The starting design is a 65-residue minibinder that lays its third and fourth helices and its tail against a bacterial alpha/beta fold hydrolase.

The target: MLGLSLGGVVAQWLGIHVPERVDRLVLSNTAAYLGPANQWDRPILELLEAPDMQGTAETFLNNWFPAHMLRGDNEVVEGFRRTLLATRREGVAGSWAAVRDVDQRRTAALIQNPTLVIAGEHDTVTSADHGKELAATVPGARLTVLPTVHMANVEGQTEFLAAVVAFLAEGA

The starting design: GYEEFKEFFENNPELREEVREKFPDDDDVELFLEAVFNLFGEDIDPDNYPSVILLFIQFFFILFR

The binder's third helix runs along the target's V10, W13 and L14, while the fourth passes the target's R88 and G91. Near the tail, the binder's F59 and F61 form backbone hydrogen bonds with the target's L4 and L2, much as neighboring strands do in a sheet.

All structures here are computed, and so is every verdict on binding. Each trial makes swaps in the best binder so far, called the parent sequence.

## Trial 1: Position 35

What does A35G do to an alanine that rests against the target's W13 and L14? Predicted affinity increases, and this becomes the parent sequence. Glycine only grazes the target, but the binder's L31 now reaches the target's M1, and its D27 gains a backbone hydrogen bond to the target's R21. Losing the methyl group may let the helix settle more comfortably.

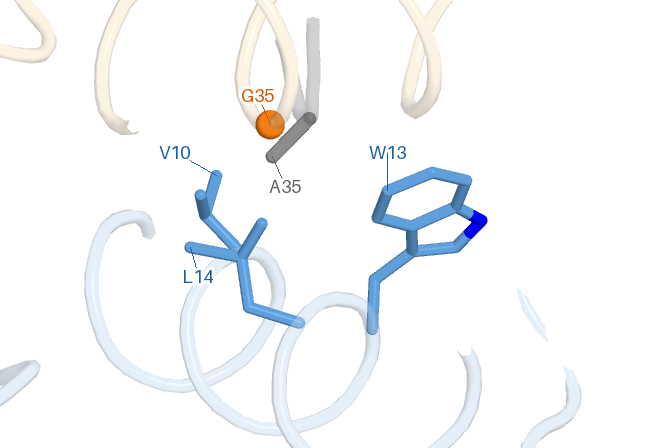
A35G beside the target's V10, W13 and L14, with the old side chain gray, the new one orange and target residues blue. The close-ups each come from a single predicted structure, whose polar contacts are dashed; the discussion ignores those that don't recur across predictions.

## Trial 2: Two leucines

How do L31F and L63Y fare, replacing one leucine against the target's M1, L14 and R21 and another against its M1, L2 and L168? The pair is a poorer predicted binder. F31 adds the target's V18, while Y63 loses M1. Rigid rings may fit these surfaces less well than leucine, though either swap could be responsible.

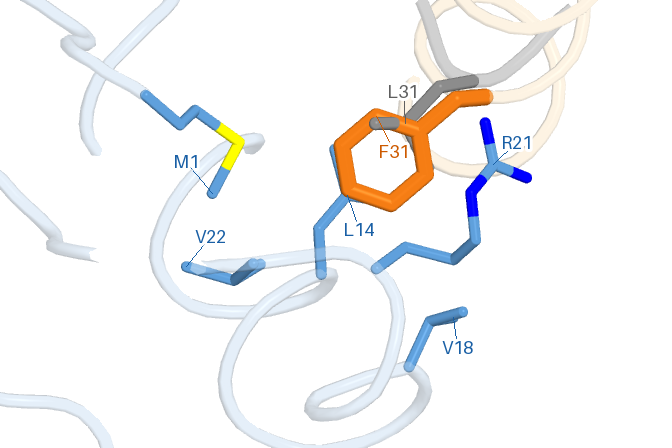
L31F with the target's M1, L14, V18, R21 and V22.

## Trial 3: Positions 36 and 59

V36 brushes the target's V10, and F59 nestles among its L4, S5, L6, W64, F80 and M151. What happens with V36A and F59L? The design falls far behind in the prediction, with no reliable binding pose. That leaves no contacts to interpret, but leucine plausibly underfills the phenylalanine's pocket, and the lost valine may matter too.

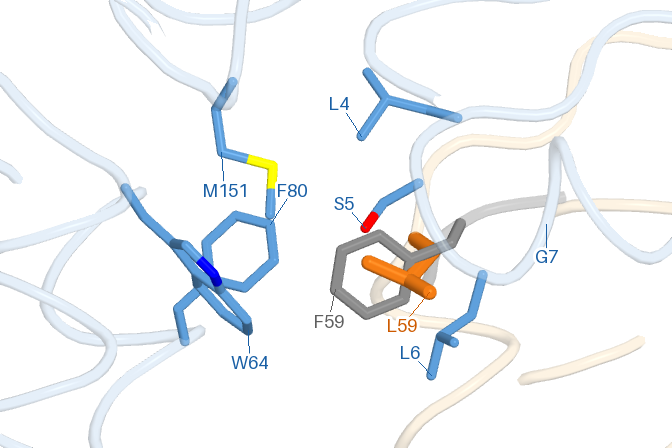
F59L with the target's L4, S5, L6, W64, F80 and M151.

## Trial 4: Positions 40 and 55

What comes of F40Y and L55A, where the phenylalanine lies on the target's G94, S95 and A98 and the leucine touches its L6? Predicted affinity is much lower. Y40 adds a hydrogen bond to the target's S95, but A55 has no consistent contact. The binder shifts, and its S51 loses hold of the target's T87 and R88. A new hydrogen bond seems poor compensation for disturbed packing.

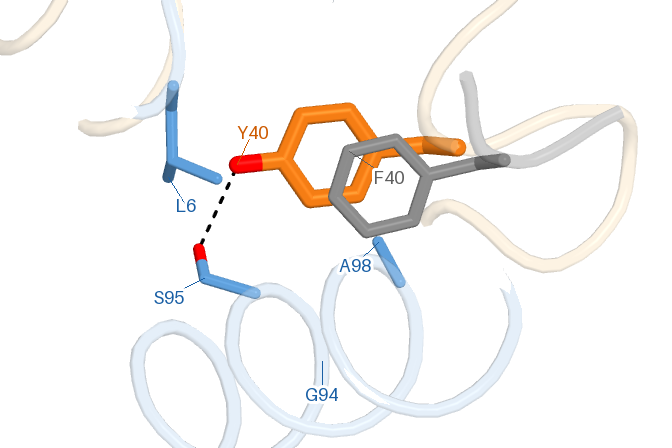
F40Y with the target's L6, G94, S95 and A98.

## Trial 5: Positions 34 and 58

E34 skims the target's W13 and V18, while Q58 leans on its F80 and T83. What follows from E34L and Q58S? Predicted affinity decreases. L34 settles against W13, but S58 hardly reaches either of glutamine's partners. Serine may be too short here, although contacts also rearrange elsewhere.

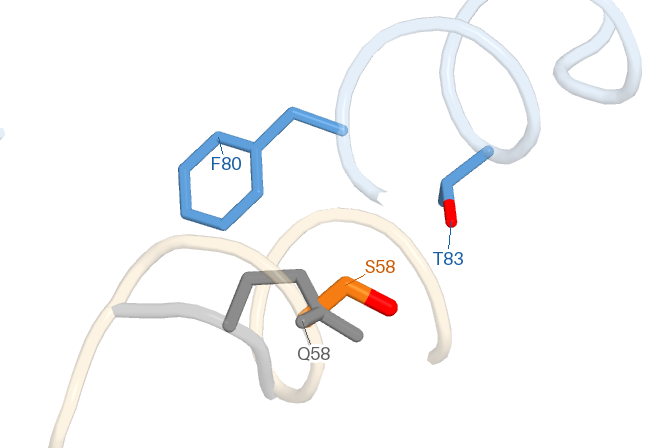
Q58S beside the target's F80 and T83.

## Trial 6: Positions 40 and 47

How does the binder respond to F40T and D47Y, given that F40 covers the target's G94, S95 and A98 and D47 just reaches its R88? It becomes a much poorer predicted binder. Y47 lies against R88, but T40 keeps only A98. A small, polar threonine probably cannot cover this shallow patch as a ring does, though the tyrosine may share the blame.

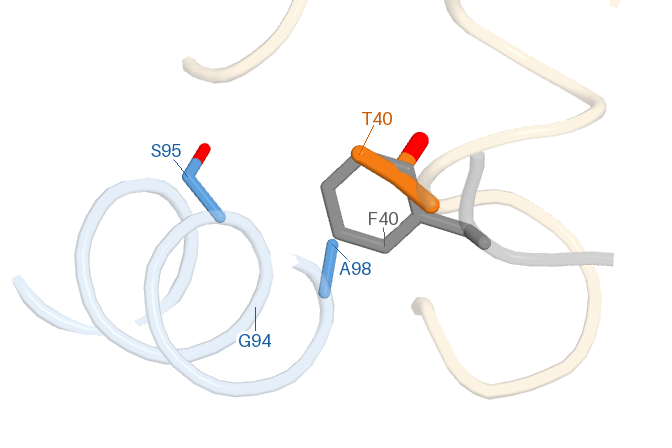
F40T with the target's G94, S95 and A98.

## Trial 7: Position 31

What does L31Y do alone, in place of the leucine touching the target's M1, L14 and R21? Predicted affinity decreases sharply. Tyrosine touches the target's V18 and R21 but loses M1 and L14, and the binder's D27 gives up its backbone hydrogen bond. Together with trial 2, this suggests a spot better suited to a compact aliphatic side chain than a ring.

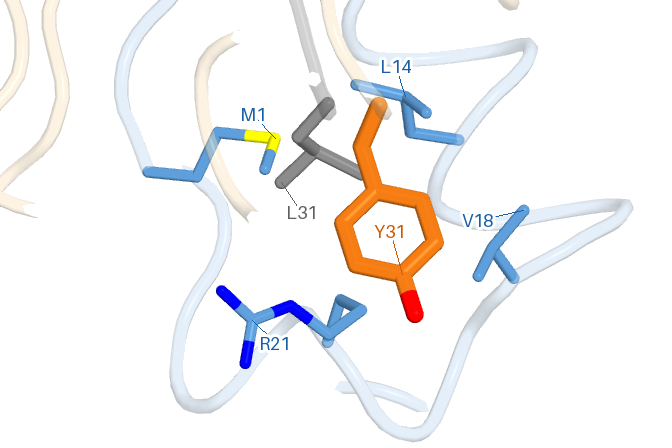
L31Y with the target's M1, L14, V18 and R21.

## Trial 8: Neighboring phenylalanines

The binder's F59 fills the pocket by the target's W64 and F80, and its F60 meets the target's M1, V10, A11 and L14. What is the effect of F59Y with F60A? Predicted affinity is far lower, and the prediction cannot place the binder with confidence. A hydroxyl may be unwelcome in the greasy pocket, and alanine removes a large hydrophobic surface, but their effects cannot be separated.

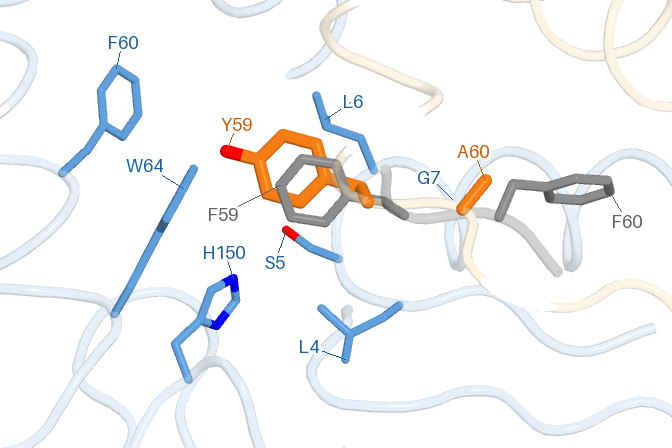
F59Y and F60A with target residues including L4, S5, L6, W64 and H150.

## Trial 9: Positions 43 and 51

D43 has no lasting contact in the parent sequence, while S51 touches the target's T87 and hydrogen-bonds to the backbone of its R88. Where do D43Y and S51D lead? The design comes out ahead in the prediction, and both swaps carry forward.

Y43 stretches across the target's G94, A97 and A98 and hydrogen-bonds to its D101, whose negative charge lay near D43 in the starting design. D51 keeps serine's contacts and adds a salt bridge to R88. Both changes complement the target's chemistry, so either or both could explain the gain.

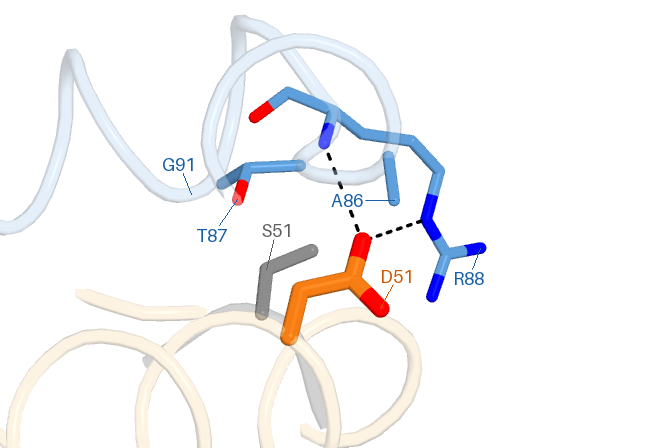
S51D with the target's A86, T87, R88 and G91.

## Trial 10: Positions 22 and 58

What about K22N, at a lysine with no regular target contact, together with Q58M, at the glutamine against the target's F80? This design comes out behind in the prediction. N22 also stays clear, and M58 spreads over the target's W64, F80, T83 and L84. The binder's N48 loses a hydrogen bond to the target's R88, but the contacts offer no clear explanation.

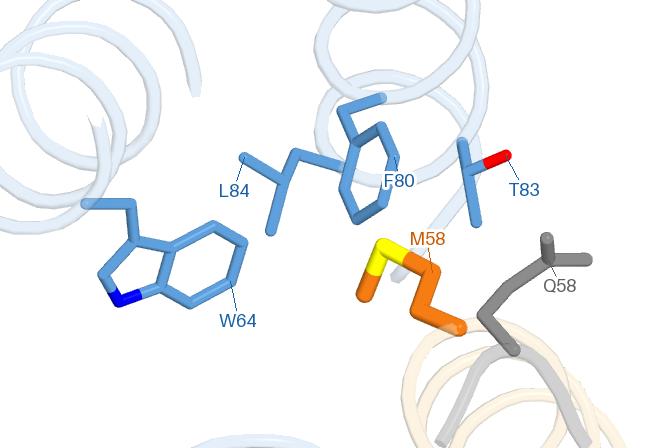
Q58M with the target's W64, F80, T83 and L84.

## Trial 11: Positions 27 and 56

D27 has a backbone hydrogen bond with the target's R21, and F56 touches its L6 and S95. How do D27E and F56A play out? Predicted affinity is higher, and both swaps join the parent sequence.

E27 keeps the hydrogen bond and adds a salt bridge to R21, probably thanks to its extra methylene. A56 makes only glancing contact with L6. The salt bridge may outweigh the lost packing, or removing the ring may relieve crowding.

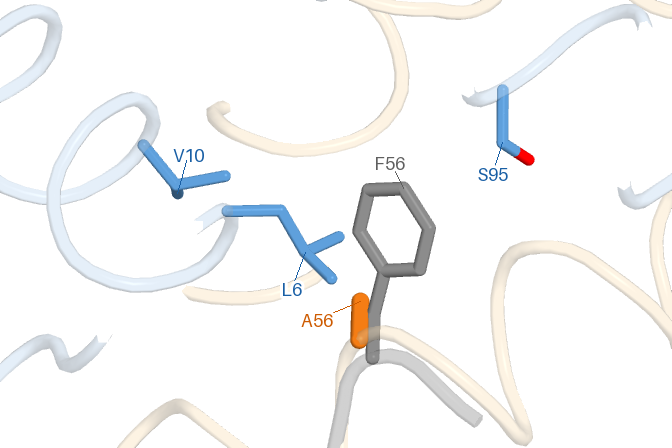
F56A with the target's L6, V10 and S95.

## Trial 12: Positions 34 and 44

With E34 against the target's W13 and I44 against its G91 and G94, what do E34L and I44V bring? Predicted affinity is essentially unchanged, so the parent sequence stays. L34 still meets W13, and V44 keeps only G94. Both positions seem to allow some latitude, which hints that Q58S was the costlier swap in trial 5.

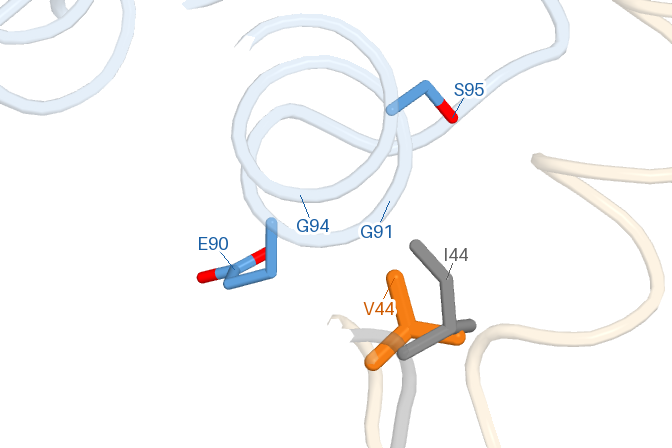
I44V with the target's E90, G91, G94 and S95.

## Trial 13: Positions 58 and 61

Q58 touches the target's F80 and T83, and F61 lies along its L2, joined by a backbone hydrogen bond. What results from Q58M with F61Q? The design comes out about level in the prediction and is not kept. M58 adds the target's W64 and L84, while Q61 retains both interactions with L2 and hydrogen-bonds to the target's N153. Backbone pairing needs no aromatic ring, which may explain the tolerance at 61.

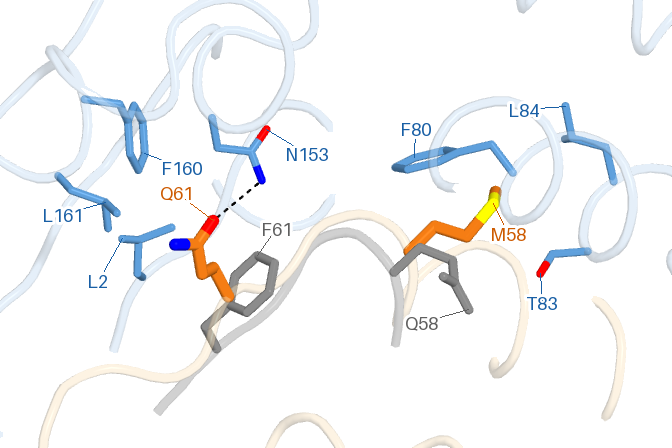
Q58M and F61Q with target residues including L2, F80, T83, L84 and N153.

## Trial 14: Positions 35 and 48

What happens when G35V replaces the glycine grazing the target's V10, W13 and L14, and N48D replaces the asparagine against its E90 and G91? The result is a far poorer predicted binder. V35 presses on those same hydrophobic residues, while the binder's L31 loses the target's M1. D48 gains a salt bridge to the target's R88 but sits near the like-charged E90. Crowding at 35 would fit trial 1, and repulsion at 48 could contribute.

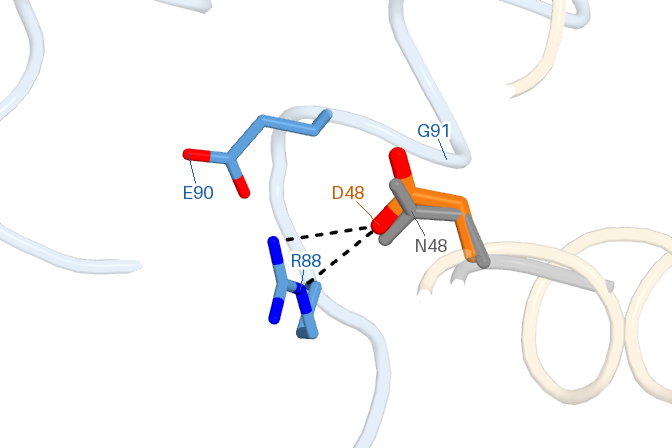
N48D with the target's R88, E90 and G91.

## Trial 15: Position 58

What does Q58M do by itself, replacing the glutamine on the target's F80 and T83? Predicted affinity holds about steady, and the parent sequence stands. Methionine again adds the target's W64 and L84, but the binder's F59 loses F80, so the neighbors may be trading contact. This points toward K22N as the problem in trial 10, though the parent sequence differed then.

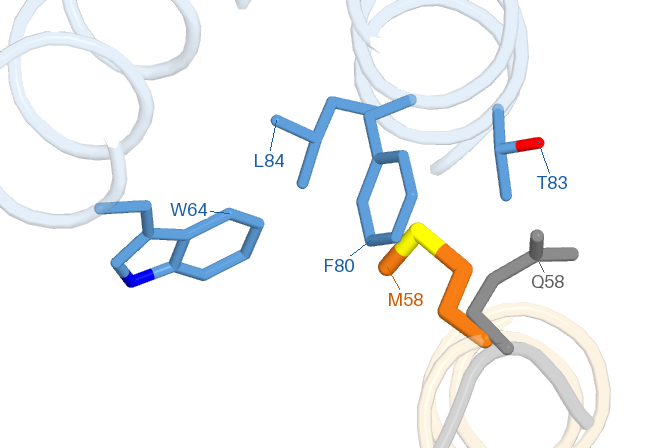
Q58M amid the target's W64, F80, T83 and L84.

## Trial 16: Positions 38 and 43

N38 rests on the target's W13, while Y43 spans its G94, A97 and A98 and hydrogen-bonds to its D101. How do N38Q and Y43Q compare? Predicted affinity decreases steeply. Q38 still touches W13, whereas Q43 retains only A98. Losing tyrosine's broad ring and hydrogen bond is the likelier cause, though neither swap is tested alone.

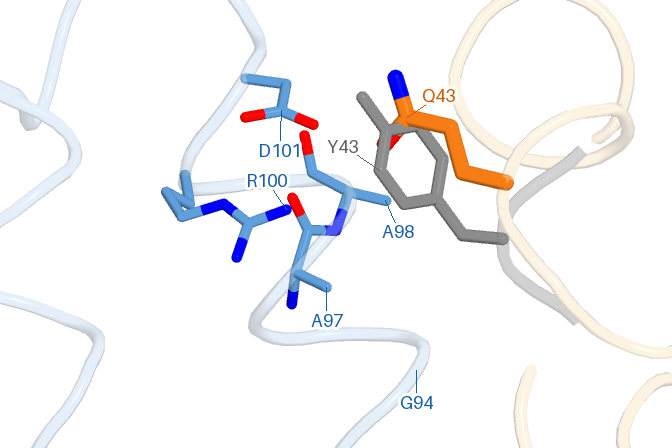
Y43Q with the target's G94, A97, A98, R100 and D101.

## Trial 17: Positions 55 and 58

What becomes of the binder with L55A and Q58A, where leucine meets the target's V92 and glutamine its F80 and T83? It ends up well behind in the prediction. A55 touches the target's G91 instead, A58 only brushes T83, and the pose moves. Trial 4 also paired L55A with a shift, suggesting that this leucine helps seat the fourth helix.

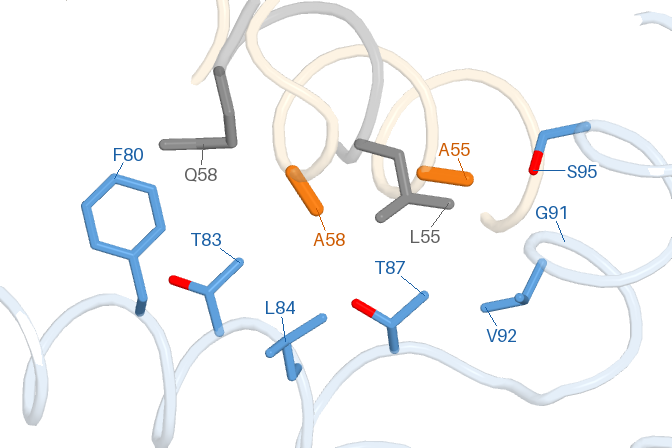
L55A and Q58A with target residues including F80, T83, G91 and V92.

## What this target wants

The best design comes from trial 11 and carries D27E, A35G, D43Y, S51D and F56A. Its predicted affinity is much higher than the starting design's, and its interface is modelled with confidence.

The final sequence: GYEEFKEFFENNPELREEVREKFPDDEDVELFLEGVFNLFGEYIDPDNYPDVILLAIQFFFILFR

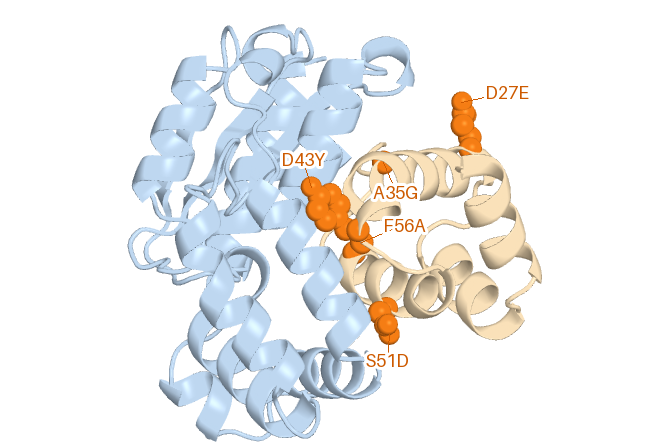
The final complex, with the target pale blue, the binder pale orange and side chains changed from the start as orange spheres.

The predictions favor a hydrophobic center, built on the binder's F59 in the pocket by the target's W64 and M151, with the binder's L31, F40, L55 and F60 in support. Backbone pairing with the target's L2 and L4 secures the tail. Around that center, they favor acidic residues at binder positions 27 and 51, facing the target's R21 and R88, and tyrosine at 43, reaching the target's D101. Glycine suits binder position 35, alanine suffices at 56, and 58 takes a long side chain such as glutamine or methionine. Positions 34, 44 and 61 look more forgiving.

Most swaps come in pairs, so the cautions are tentative. The predictions argue against rings at binder position 31, bulk at 35, an acid beside the target's E90, altering the binder's F40 or F59, and shrinking its residues at 43, 55, 58 or 60.